A nanobody against a nitroreductase domain-containing protein

The starting design was a nanobody (VHH) that sat across strands and proline-rich loops of its target, a nitroreductase domain-containing protein. All structures and binding effects described here were computed rather than measured, and may be mistaken.

Target sequence: MTEPQLLAYSPAPAAQPAPPRGESREAVDLPRPMLDNDVPLMAALATRMSSREFAATPLPPATLGTMLWAADGINRPASGGRTAPSAHAFNEIDVYVALPAGVYRYDAPAHRLVLKHAVDARNLTGYQDFVGRAPLDLVYVVRTSAILDMPPRQRDMFSAIAAGAIAQNVSLYCAAAGIGTVVRCWIDHRLLADALRLNEDELPILAQTVGYRTGGTPSHA

Starting nanobody: QVQLVESGGGLVQPGGSLRLSCAASGFTLKFVYDNWVRQPPGKGLEWVSGINWDGSSTTYADSVEGRFTIIRDNDKKMVYLQMTSLKTEDTAVYYCARYDLAKLSGNFDHEGQGTQVTVSS

Predicted complex (target, then binder):
């Protein structure tokens, strides 16, 4: 069998099918996080609340990048330390973003979005009517292979704590930025796994809707 | 380099209808979210509606939902905004704009001169 040098100029393969499950080759760098925040932490805590009525207005890309950095970005470059805590530094939670344009995974070391699936999957991230109206939904996905050495009950507990910490960082950022958000636990794992093109060792465990508020009644959760 | 050309504006009475068109040279079909934005007199840009690359997802500002319809024709490389039940508050210069994640500039990218819509009796 000859080495495919002679095949190197053969016709290109037929039109590529949809990308397979796993990481896409397509990625977009996010703008550097905007760290000039004039809202004190205690003011953000005092105003943080769940919101369930959203305008469809998209978040600006700079705001999206800053929010994702606040969620789980690198804030200590020398060590790779993250804004959100992770027990044992497993960093087992991936942050997915469902936008009208597609589904992306946040790549924290590179501060970029990696395209997973070029479809609008927002409606698949939850059951409430606001989920498909809001400009984006976040999905927190545990890589179960990263924590297999733990007993199953510890895996669930540590994953939930890690995801909750990320979600609360987003909630505090949103409060400081005048953006509405709500954390959601009632999700369809099978639909999300397909929409996000997840591997068998990846499990979505929490979602969070983000968008500018309309004039509806605020939630007290 | 993308060039966006808006057309179809004009003077209409309240309650009237109008269809705006956006032609794009270098139109990219994937990973692009095309939008209509408008600038009312003396005000800043205001997002109106958006549509994803295959037309399977459409979004609308609250102020226009139920009255405006965004439509994409990829064969003709066109995006349309069908406006009905027009109000004086809809008076603005309308631009088509592209939200392109590969070009993260903080605002919608629009390159055309826009098309004027004036709603008055």
């Amino acid at each position: 069998m000859t080495e495919p040098q002679l095949l190197a100029y053969s016709p290109a393969p037929a039109a590529q099918p949809a990308p397979p499950r796993g990481e896409s080759r397509e990625a977009v760098d996010l703008p550097r996080p905007m760290l000039d925040n004039d809202v004190p932490l205690m003011a953000a805590l005092a105003t943080r609340m769940s919101s369930r009525e959203f305008a469809a207005t998209p978040l600006p890309p700079a705001t999206l990048g800053t929010m994702l950095w606040a969620a789980d970005g690198i804030n200590r470059p020398a060590s790779g330390g993250r804004t959100a805590p992770s027990a044992h530094a497993f960093n087992e939670i991936d942050v997915y973003v469902a936008l009208p344009a597609g589904v992306y995974r946040y790549d924290a070391p590179a501060h970029r979005l990696v395209l997973k699936h070029a479809v609008d999957a927002r409606n698949l991230t939850g059951y409430q009517d606001f989920v498909g109206r809001a400009p984006l939904d976040l999905v927190y996905v545990v890589r179960t292979s990263a924590i297999l050495d733990m007993p199953p009950r510890q895996r669930d507990m540590f994953s939930a704590i890690a995801a909750g910490a990320i979600a609360q960082n987003v909630s505090l950022y949103c409060a400081a930025a005048g953006i509405g958000t709500v954390v959601r636990c009632w999700i369809d794992h099978r639909l999300l796994a397909d929409a996000l093109r997840l591997n068998e060792d990846e499990l979505p465990i929490l979602a969070q809707t983000v968008g500018y508020r309309t004039g509806g009644t605020p939630s007290h959760a | 380099q993308v060039q966006l050309v808006e057309s179809g504006g004009g003077l209409v009475q309240p309650g009237g209808s109008l269809r705006l068109s956006c032609a794009a040279s270098g139109f990219t079909l994937k990973f692009v979210y095309d939008n209509w934005v408008r600038q009312p007199p003396g005000k800043g840009l205001e997002w109106v509606s958006g549509i994803n690359w295959d037309g399977s997802s459409t979004t609308y500002a609250d102020s226009v939902e139920g009255r405006f319809t965004i439509i994409r024709d990829n064969d003709k490389k066109m995006v349309y905004l069908q406006m009905t039940s027009l109000k004086t508050e809809d008076t603005a210069v309308y631009y088509c704009a592209r939200y392109d994640l590969a070009k993260l500039s903080g605002n919608f990218d629009h390159e055309g001169q826009g098309t004027q819509v004036t709603v008055s009796s």

Numbering runs sequentially along each chain, not by an antibody scheme. The binder's Trp47, Tyr99 and Phe108 covered the target stretch from Ala56 to Pro61. Its Phe31, Leu101 and Leu104 lay on a largely hydrophobic surface including target Val28, Pro31, Tyr104 and Leu115, and its Tyr33 rested on target Pro100. Binder Trp53 hydrogen-bonded to the backbone of target Ala118, and binder Ser57 to target Asp120, while binder Glu65 formed a salt bridge with target Arg133.

1. L104M was predicted to be advantageous and gave the new working design. The leucine had packed against target Val28, Leu30, Pro31 and Pro61, whereas the methionine only grazed Pro31. A flexible, unbranched chain may have been easier to accommodate, but the reduced contact did not itself explain the gain.

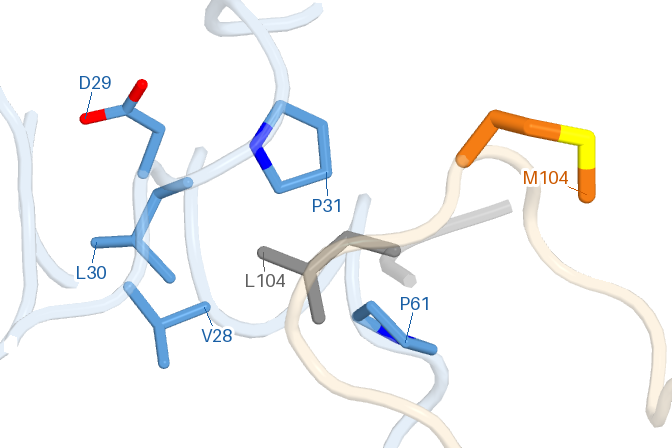
L104M beside target Val28, Leu30, Pro31 and Pro61, with the old side chain gray, the new one orange and target residues blue. These views use one predicted model apiece and draw its polar contacts as dashes; the text goes by what most predictions agree on, which may be fewer bonds.

2. W53L/T59S/Y99V was expected to hurt badly and was dropped. The binder could no longer be placed reliably. Its Trp53 had rested on target Ala118, its Thr59 had brushed target Pro100 and Arg122, and its Tyr99 had lain along target Pro58 to Pro61, hydrogen-bonding to the Leu59 backbone. Losing the aromatic side chains was a likely cause, though no mutation was tested separately.

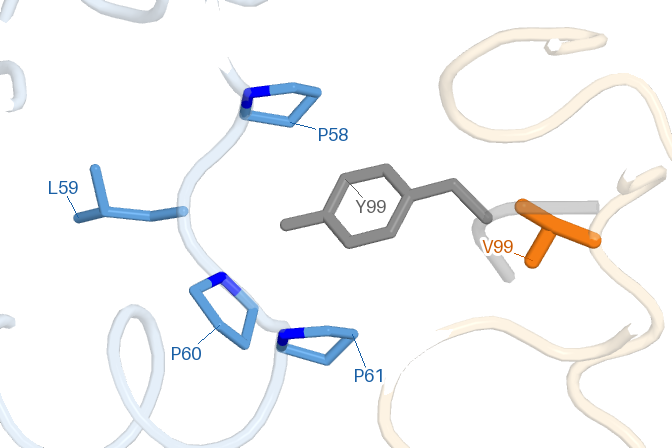
Y99V, laid onto the earlier design's pose, with target Pro58, Leu59, Pro60 and Pro61.

3. K103S/N107G was expected to help, and both mutations were carried forward. Like the lysine, Ser103 only skimmed target Pro31 and Pro61, now also reaching Ala62. Gly107 lightly touched target Pro61, where the asparagine had made no lasting contact. Binder Leu101 also gained packing on target Leu113, so the smaller residues may together have let the loop settle more closely.

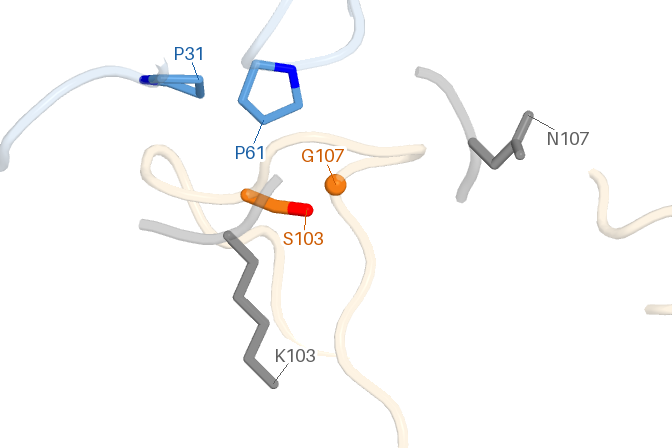
K103S/N107G near target Pro31 and Pro61.

4. K30L was predicted to be damaging, so the lysine stayed. It had packed on target Ala118, while the leucine lay against target Glu26. Trading a positive charge for a hydrophobic group near a carboxylate was plausibly unfavorable.

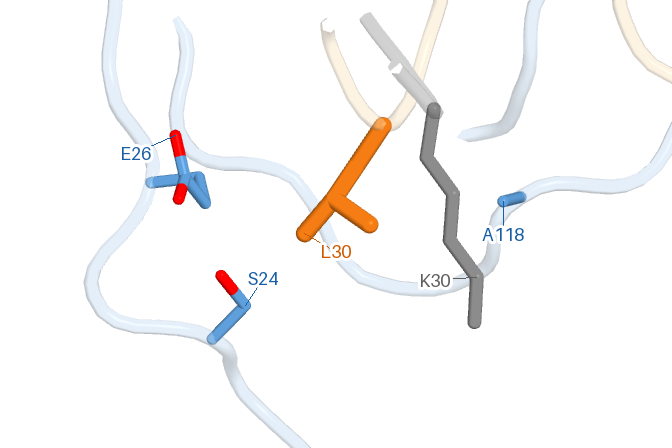
K30L with target Ser24, Glu26 and Ala118.

5. W53Y/F108I was predicted to be severely damaging and was set aside. No dependable binding mode emerged. In the working design, Trp53 had packed on target Ala118 and bonded to its backbone, and Phe108 had covered target Pro58. Tyrosine positions its donor differently from tryptophan, and isoleucine offers proline no flat ring, so either change could have been responsible.

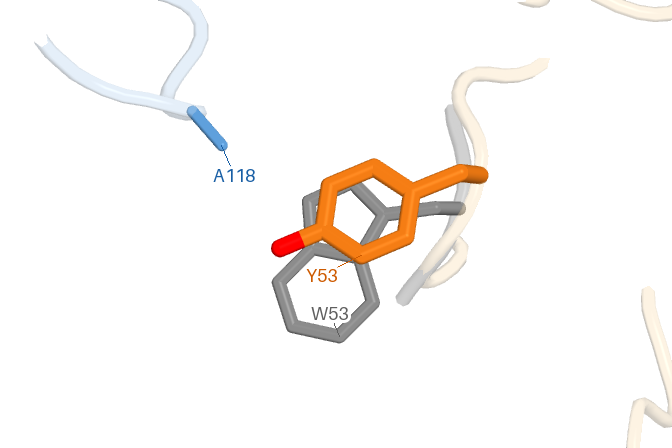
W53Y beside target Ala118.

6. Y99R was expected to hurt greatly and was not kept. The tyrosine had packed on target Pro58 and Pro61 and hydrogen-bonded to the Leu59 backbone; with arginine, the binder's placement became uncertain. Arginine can also donate hydrogen bonds, which suggested that the ring's shape and its fit against the prolines mattered.

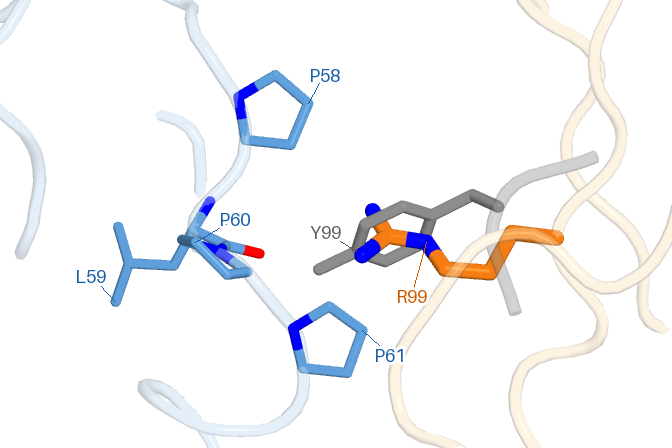
Y99R, superposed on the earlier pose, with target Pro58 to Pro61.

7. With S103D, the predicted effect was strongly damaging, and serine was retained. It had made only glancing contact with target Pro31, Pro61 and Ala62, yet the aspartate design had no convincing docked position. Bringing a carboxylate to this nonpolar edge may have cost too much in lost hydration, or it may have altered the loop.

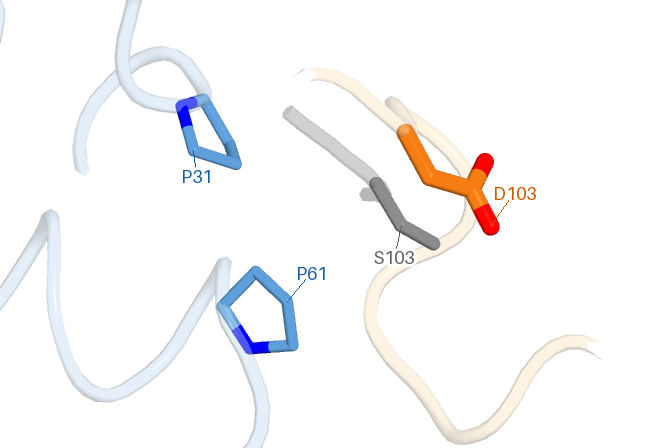
S103D near target Pro31 and Pro61.

8. Y99D was predicted to be highly damaging, leaving the working design unchanged. The complex was no longer well defined. Short and charged, aspartate probably could neither span target Pro58 and Pro61 nor replace the tyrosine's bond to the Leu59 backbone. The valine and arginine designs were consistent with the same need for tyrosine's ring and hydroxyl.

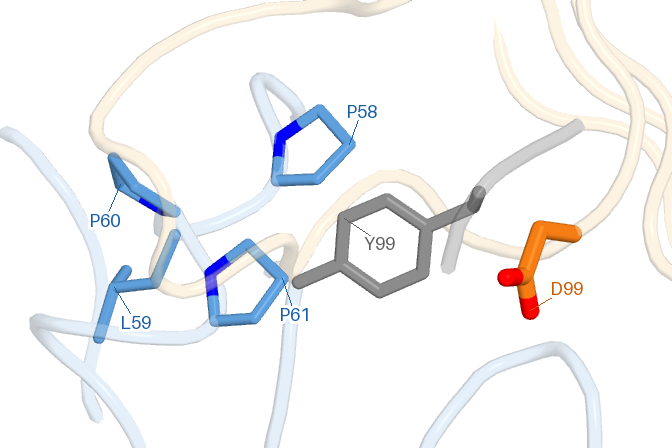
Y99D, laid onto the earlier pose, alongside target Pro58 to Pro61.

9. M104F/S105F was expected to hurt substantially and was discarded. Met104 had packed on target Pro31 in the working design, while Ser105 had no persistent partner. With both phenylalanines, no reliable arrangement was found. The rigid rings may have crowded the interface or reshaped the loop, but their effects could not be separated.

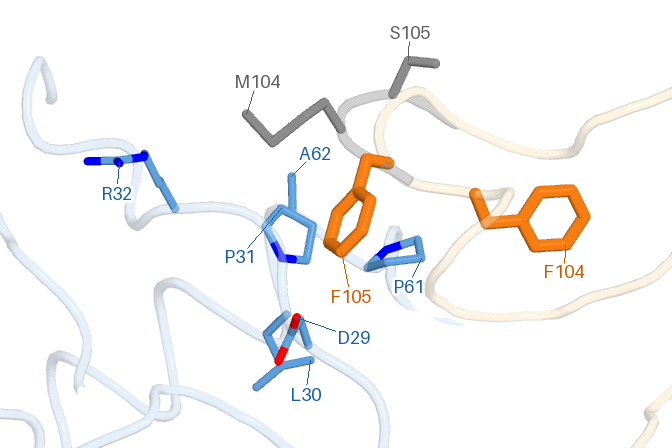
M104F/S105F, overlaid on the earlier pose, with target Asp29 to Arg32, Pro61 and Ala62.

10. F31Y, predicted to be advantageous, entered the working design. The phenylalanine had contacted target Glu26, Ala27, Val28, Tyr104 and Leu115; the tyrosine kept Leu115 and picked up Ala118. A more polar ring may have suited this site, but no new hydrogen bond appeared, and the contacts gave no clear reason for the gain.

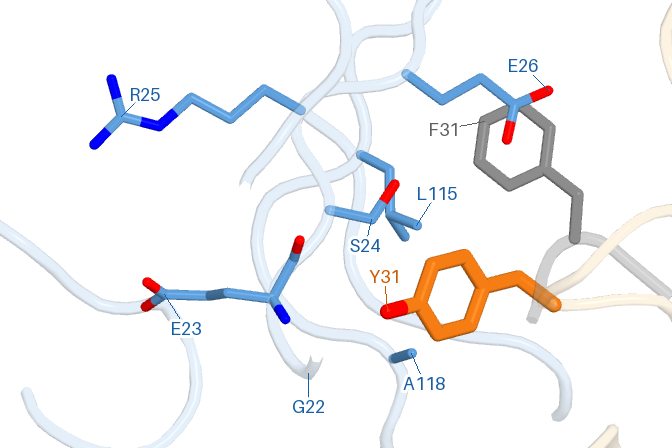
F31Y with target Gly22 to Glu26, Leu115 and Ala118.

11. L29S/Y31H was predicted to be very damaging and was not adopted. The binder lost its well-defined position, in which Tyr31 had rested on target Leu115 and Ala118. Binder Leu29 had made no stable target contact, so any contribution from its replacement probably came through the support it gave its own loop.

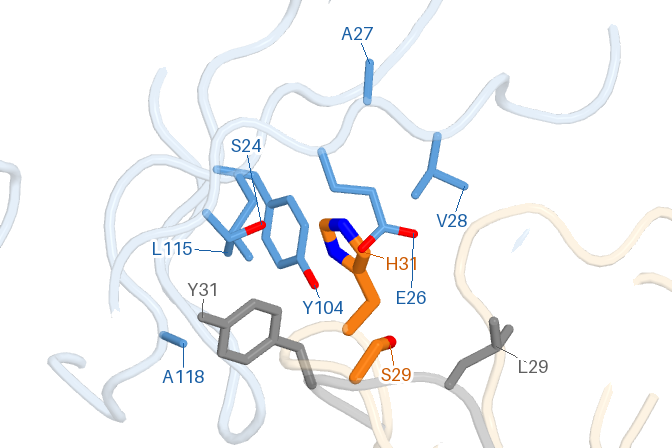
L29S/Y31H, placed on the earlier pose, with target Glu26, Val28, Tyr104, Leu115 and Ala118.

12. Y31H alone was expected to hurt, and the working design kept its tyrosine. The histidine gave up the packing on target Leu115 and Ala118 and only just reached target Tyr104. The penalty was milder than in design 11, suggesting that L29S had added harm there.

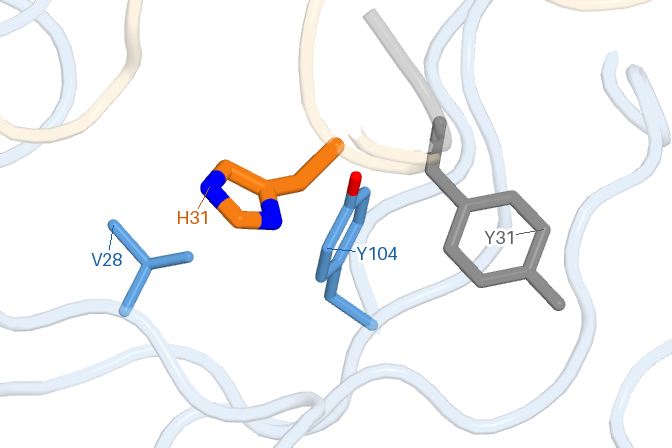
Y31H, with the old binder laid onto the new pose, near target Val28 and Tyr104.

13. G106D was expected to hurt severely and was not taken up. The glycine had lightly touched target Pro60 and Pro61, and the aspartate design could not be docked with confidence. Added bulk, charge or reduced backbone freedom might have mattered in this sequence background, but such faint contacts did not settle the cause.

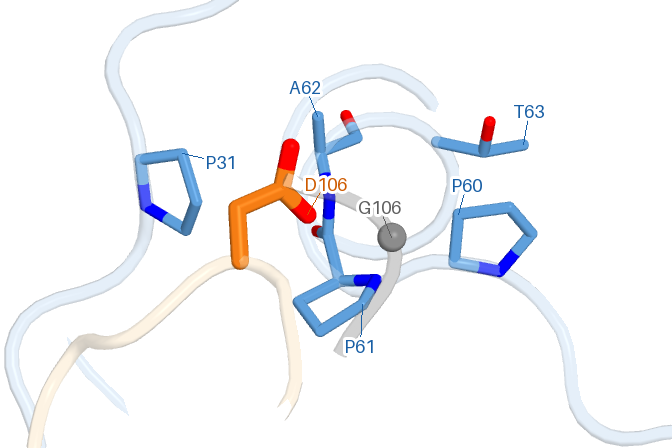
G106D, superposed on the earlier pose, with target Pro31 and Pro60 to Thr63.

14. Y31H/T59N/G106D was predicted to be advantageous and became the working design. His31 kept the tyrosine's packing on target Leu115, lost that on Ala118 and hydrogen-bonded to Glu26. Asn59 exchanged the threonine's packing on target Pro100 for a hydrogen bond to Arg122, while Asp106, like the glycine, merely brushed target Pro60 and Pro61. Binder Asn52 gained packing on target Ala101, and binder Trp53 lost its packing on target Ala118. Since Y31H and G106D had each been unfavorable alone, Asn59 may have shifted the binder enough to accommodate them, although T59N was not tested by itself.

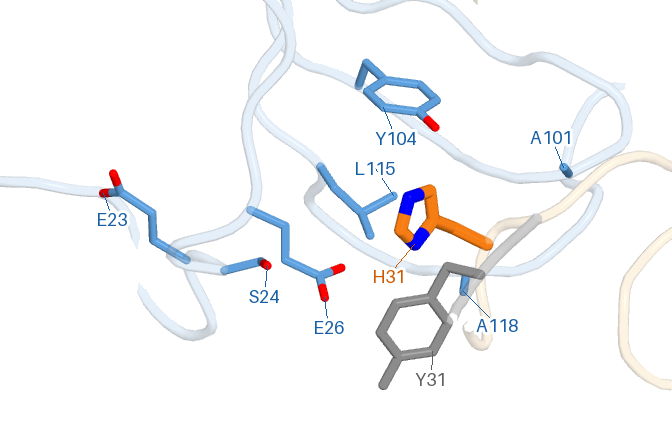
Y31H with target Glu26, Ala101, Tyr104, Leu115 and Ala118.

15. For S57N, the prediction was heavily damaging, so serine remained. It had both packed against and hydrogen-bonded to target Asp120, and its replacement left no trustworthy pose. A short hydroxyl apparently fitted this carboxylate at a distance the longer amide could not match.

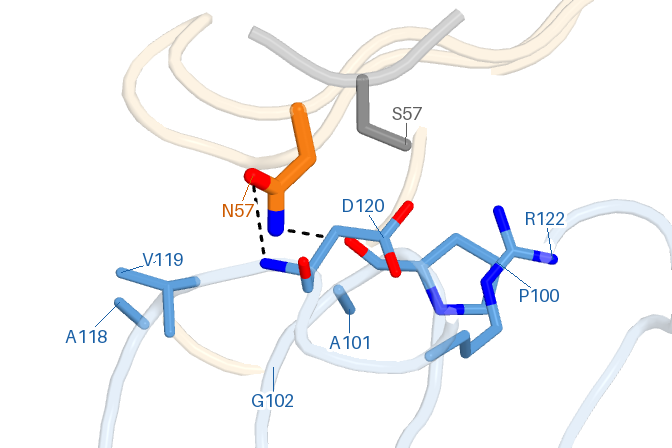
S57N among target Pro100, Ala101, Asp120 and Arg122.

16. N59T/M104L, which restored the starting residues at both positions, was expected to hurt and was dropped. Thr59 lost the asparagine's hydrogen bond to target Arg122, only skimming that residue and Pro100, and binder Asn52 no longer packed on target Ala101. Leu104 rested on target Pro31 as methionine had. The contacts pointed toward position 59, but design 1 suggested that the leucine could have contributed too.

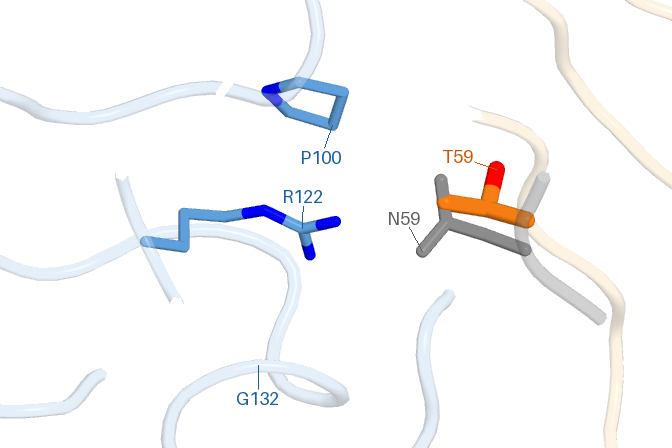
N59T with target Pro100, Arg122 and Gly132.

17. A102L was predicted to be markedly damaging and was not retained. The alanine had lightly touched target Val28, Asp29 and Pro31, whereas the leucine pressed on Asp29. Binder Leu101 lost its packing on target Leu99 and Leu113, as did binder Tyr33 on target Ala101. The larger side chain probably propped the loop away, sacrificing hydrophobic contacts for a poor match with an acidic residue.

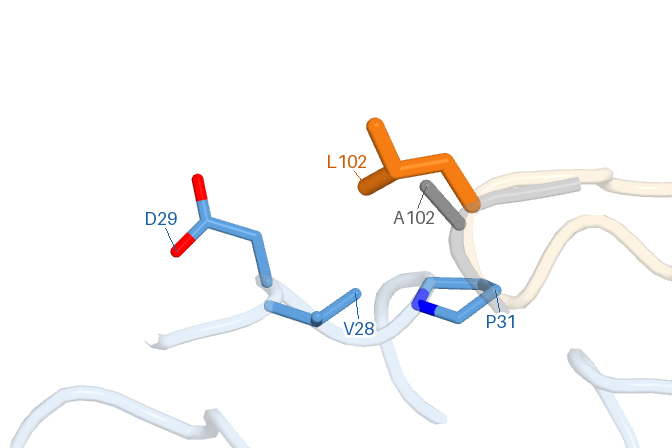
A102L beside target Val28, Asp29 and Pro31.

Design 14 was the best overall. It carried F31H/T59N/K103S/L104M/G106D/N107G relative to the start, was predicted to bind far better, and had a confidently modelled interface.

Final nanobody: QVQLVESGGGLVQPGGSLRLSCAASGFTLKHVYDNWVRQPPGKGLEWVSGINWDGSSTNYADSVEGRFTIIRDNDKKMVYLQMTSLKTEDTAVYYCARYDLASMSDGFDHEGQGTQVTVSS

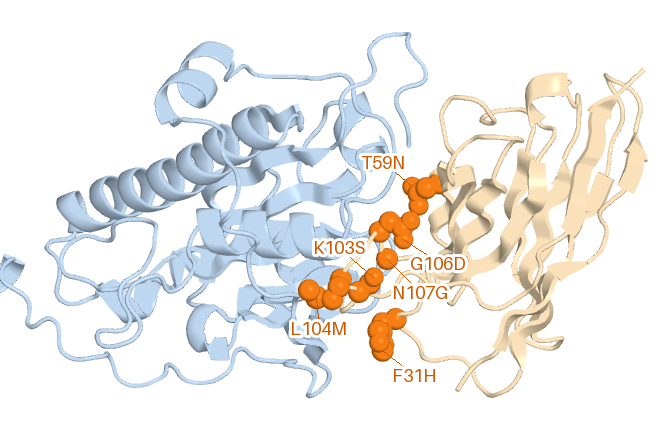
The whole final complex, with the target pale blue, the binder pale orange and side chains that differ from the start as orange spheres.

The predictions favored a binder that laid aromatic rings on the target's prolines: Tyr99 on Pro58 and Pro61, with its bond to the Leu59 backbone, Trp47 and Phe108 around Pro58, and Tyr33 on Pro100. Of these, Tyr99 had the most direct support. Alongside them, binder Leu101 covered target Val28, Leu99, Tyr104 and Leu113, and a flexible methionine at binder position 104 met target Pro31. The polar part of the interface called for well-matched partners: binder Ser57 for target Asp120, binder Asn59 for target Arg122, binder His31 for target Glu26, and binder Asp62 and Glu65 in salt bridges with target Arg133.

Small, neutral residues were favored at binder positions 102 and 103, with Gly107 arriving alongside Ser103. The predictions argued against charge at 99, aspartate at 103, asparagine at 57, leucine at 30 or 102, and paired phenylalanines at 104 and 105. Combinations that replaced binder Leu29, Trp53 or Phe108 also fared poorly. His31 and Asp106 were favored only together with Asn59, so the three are best treated as a set.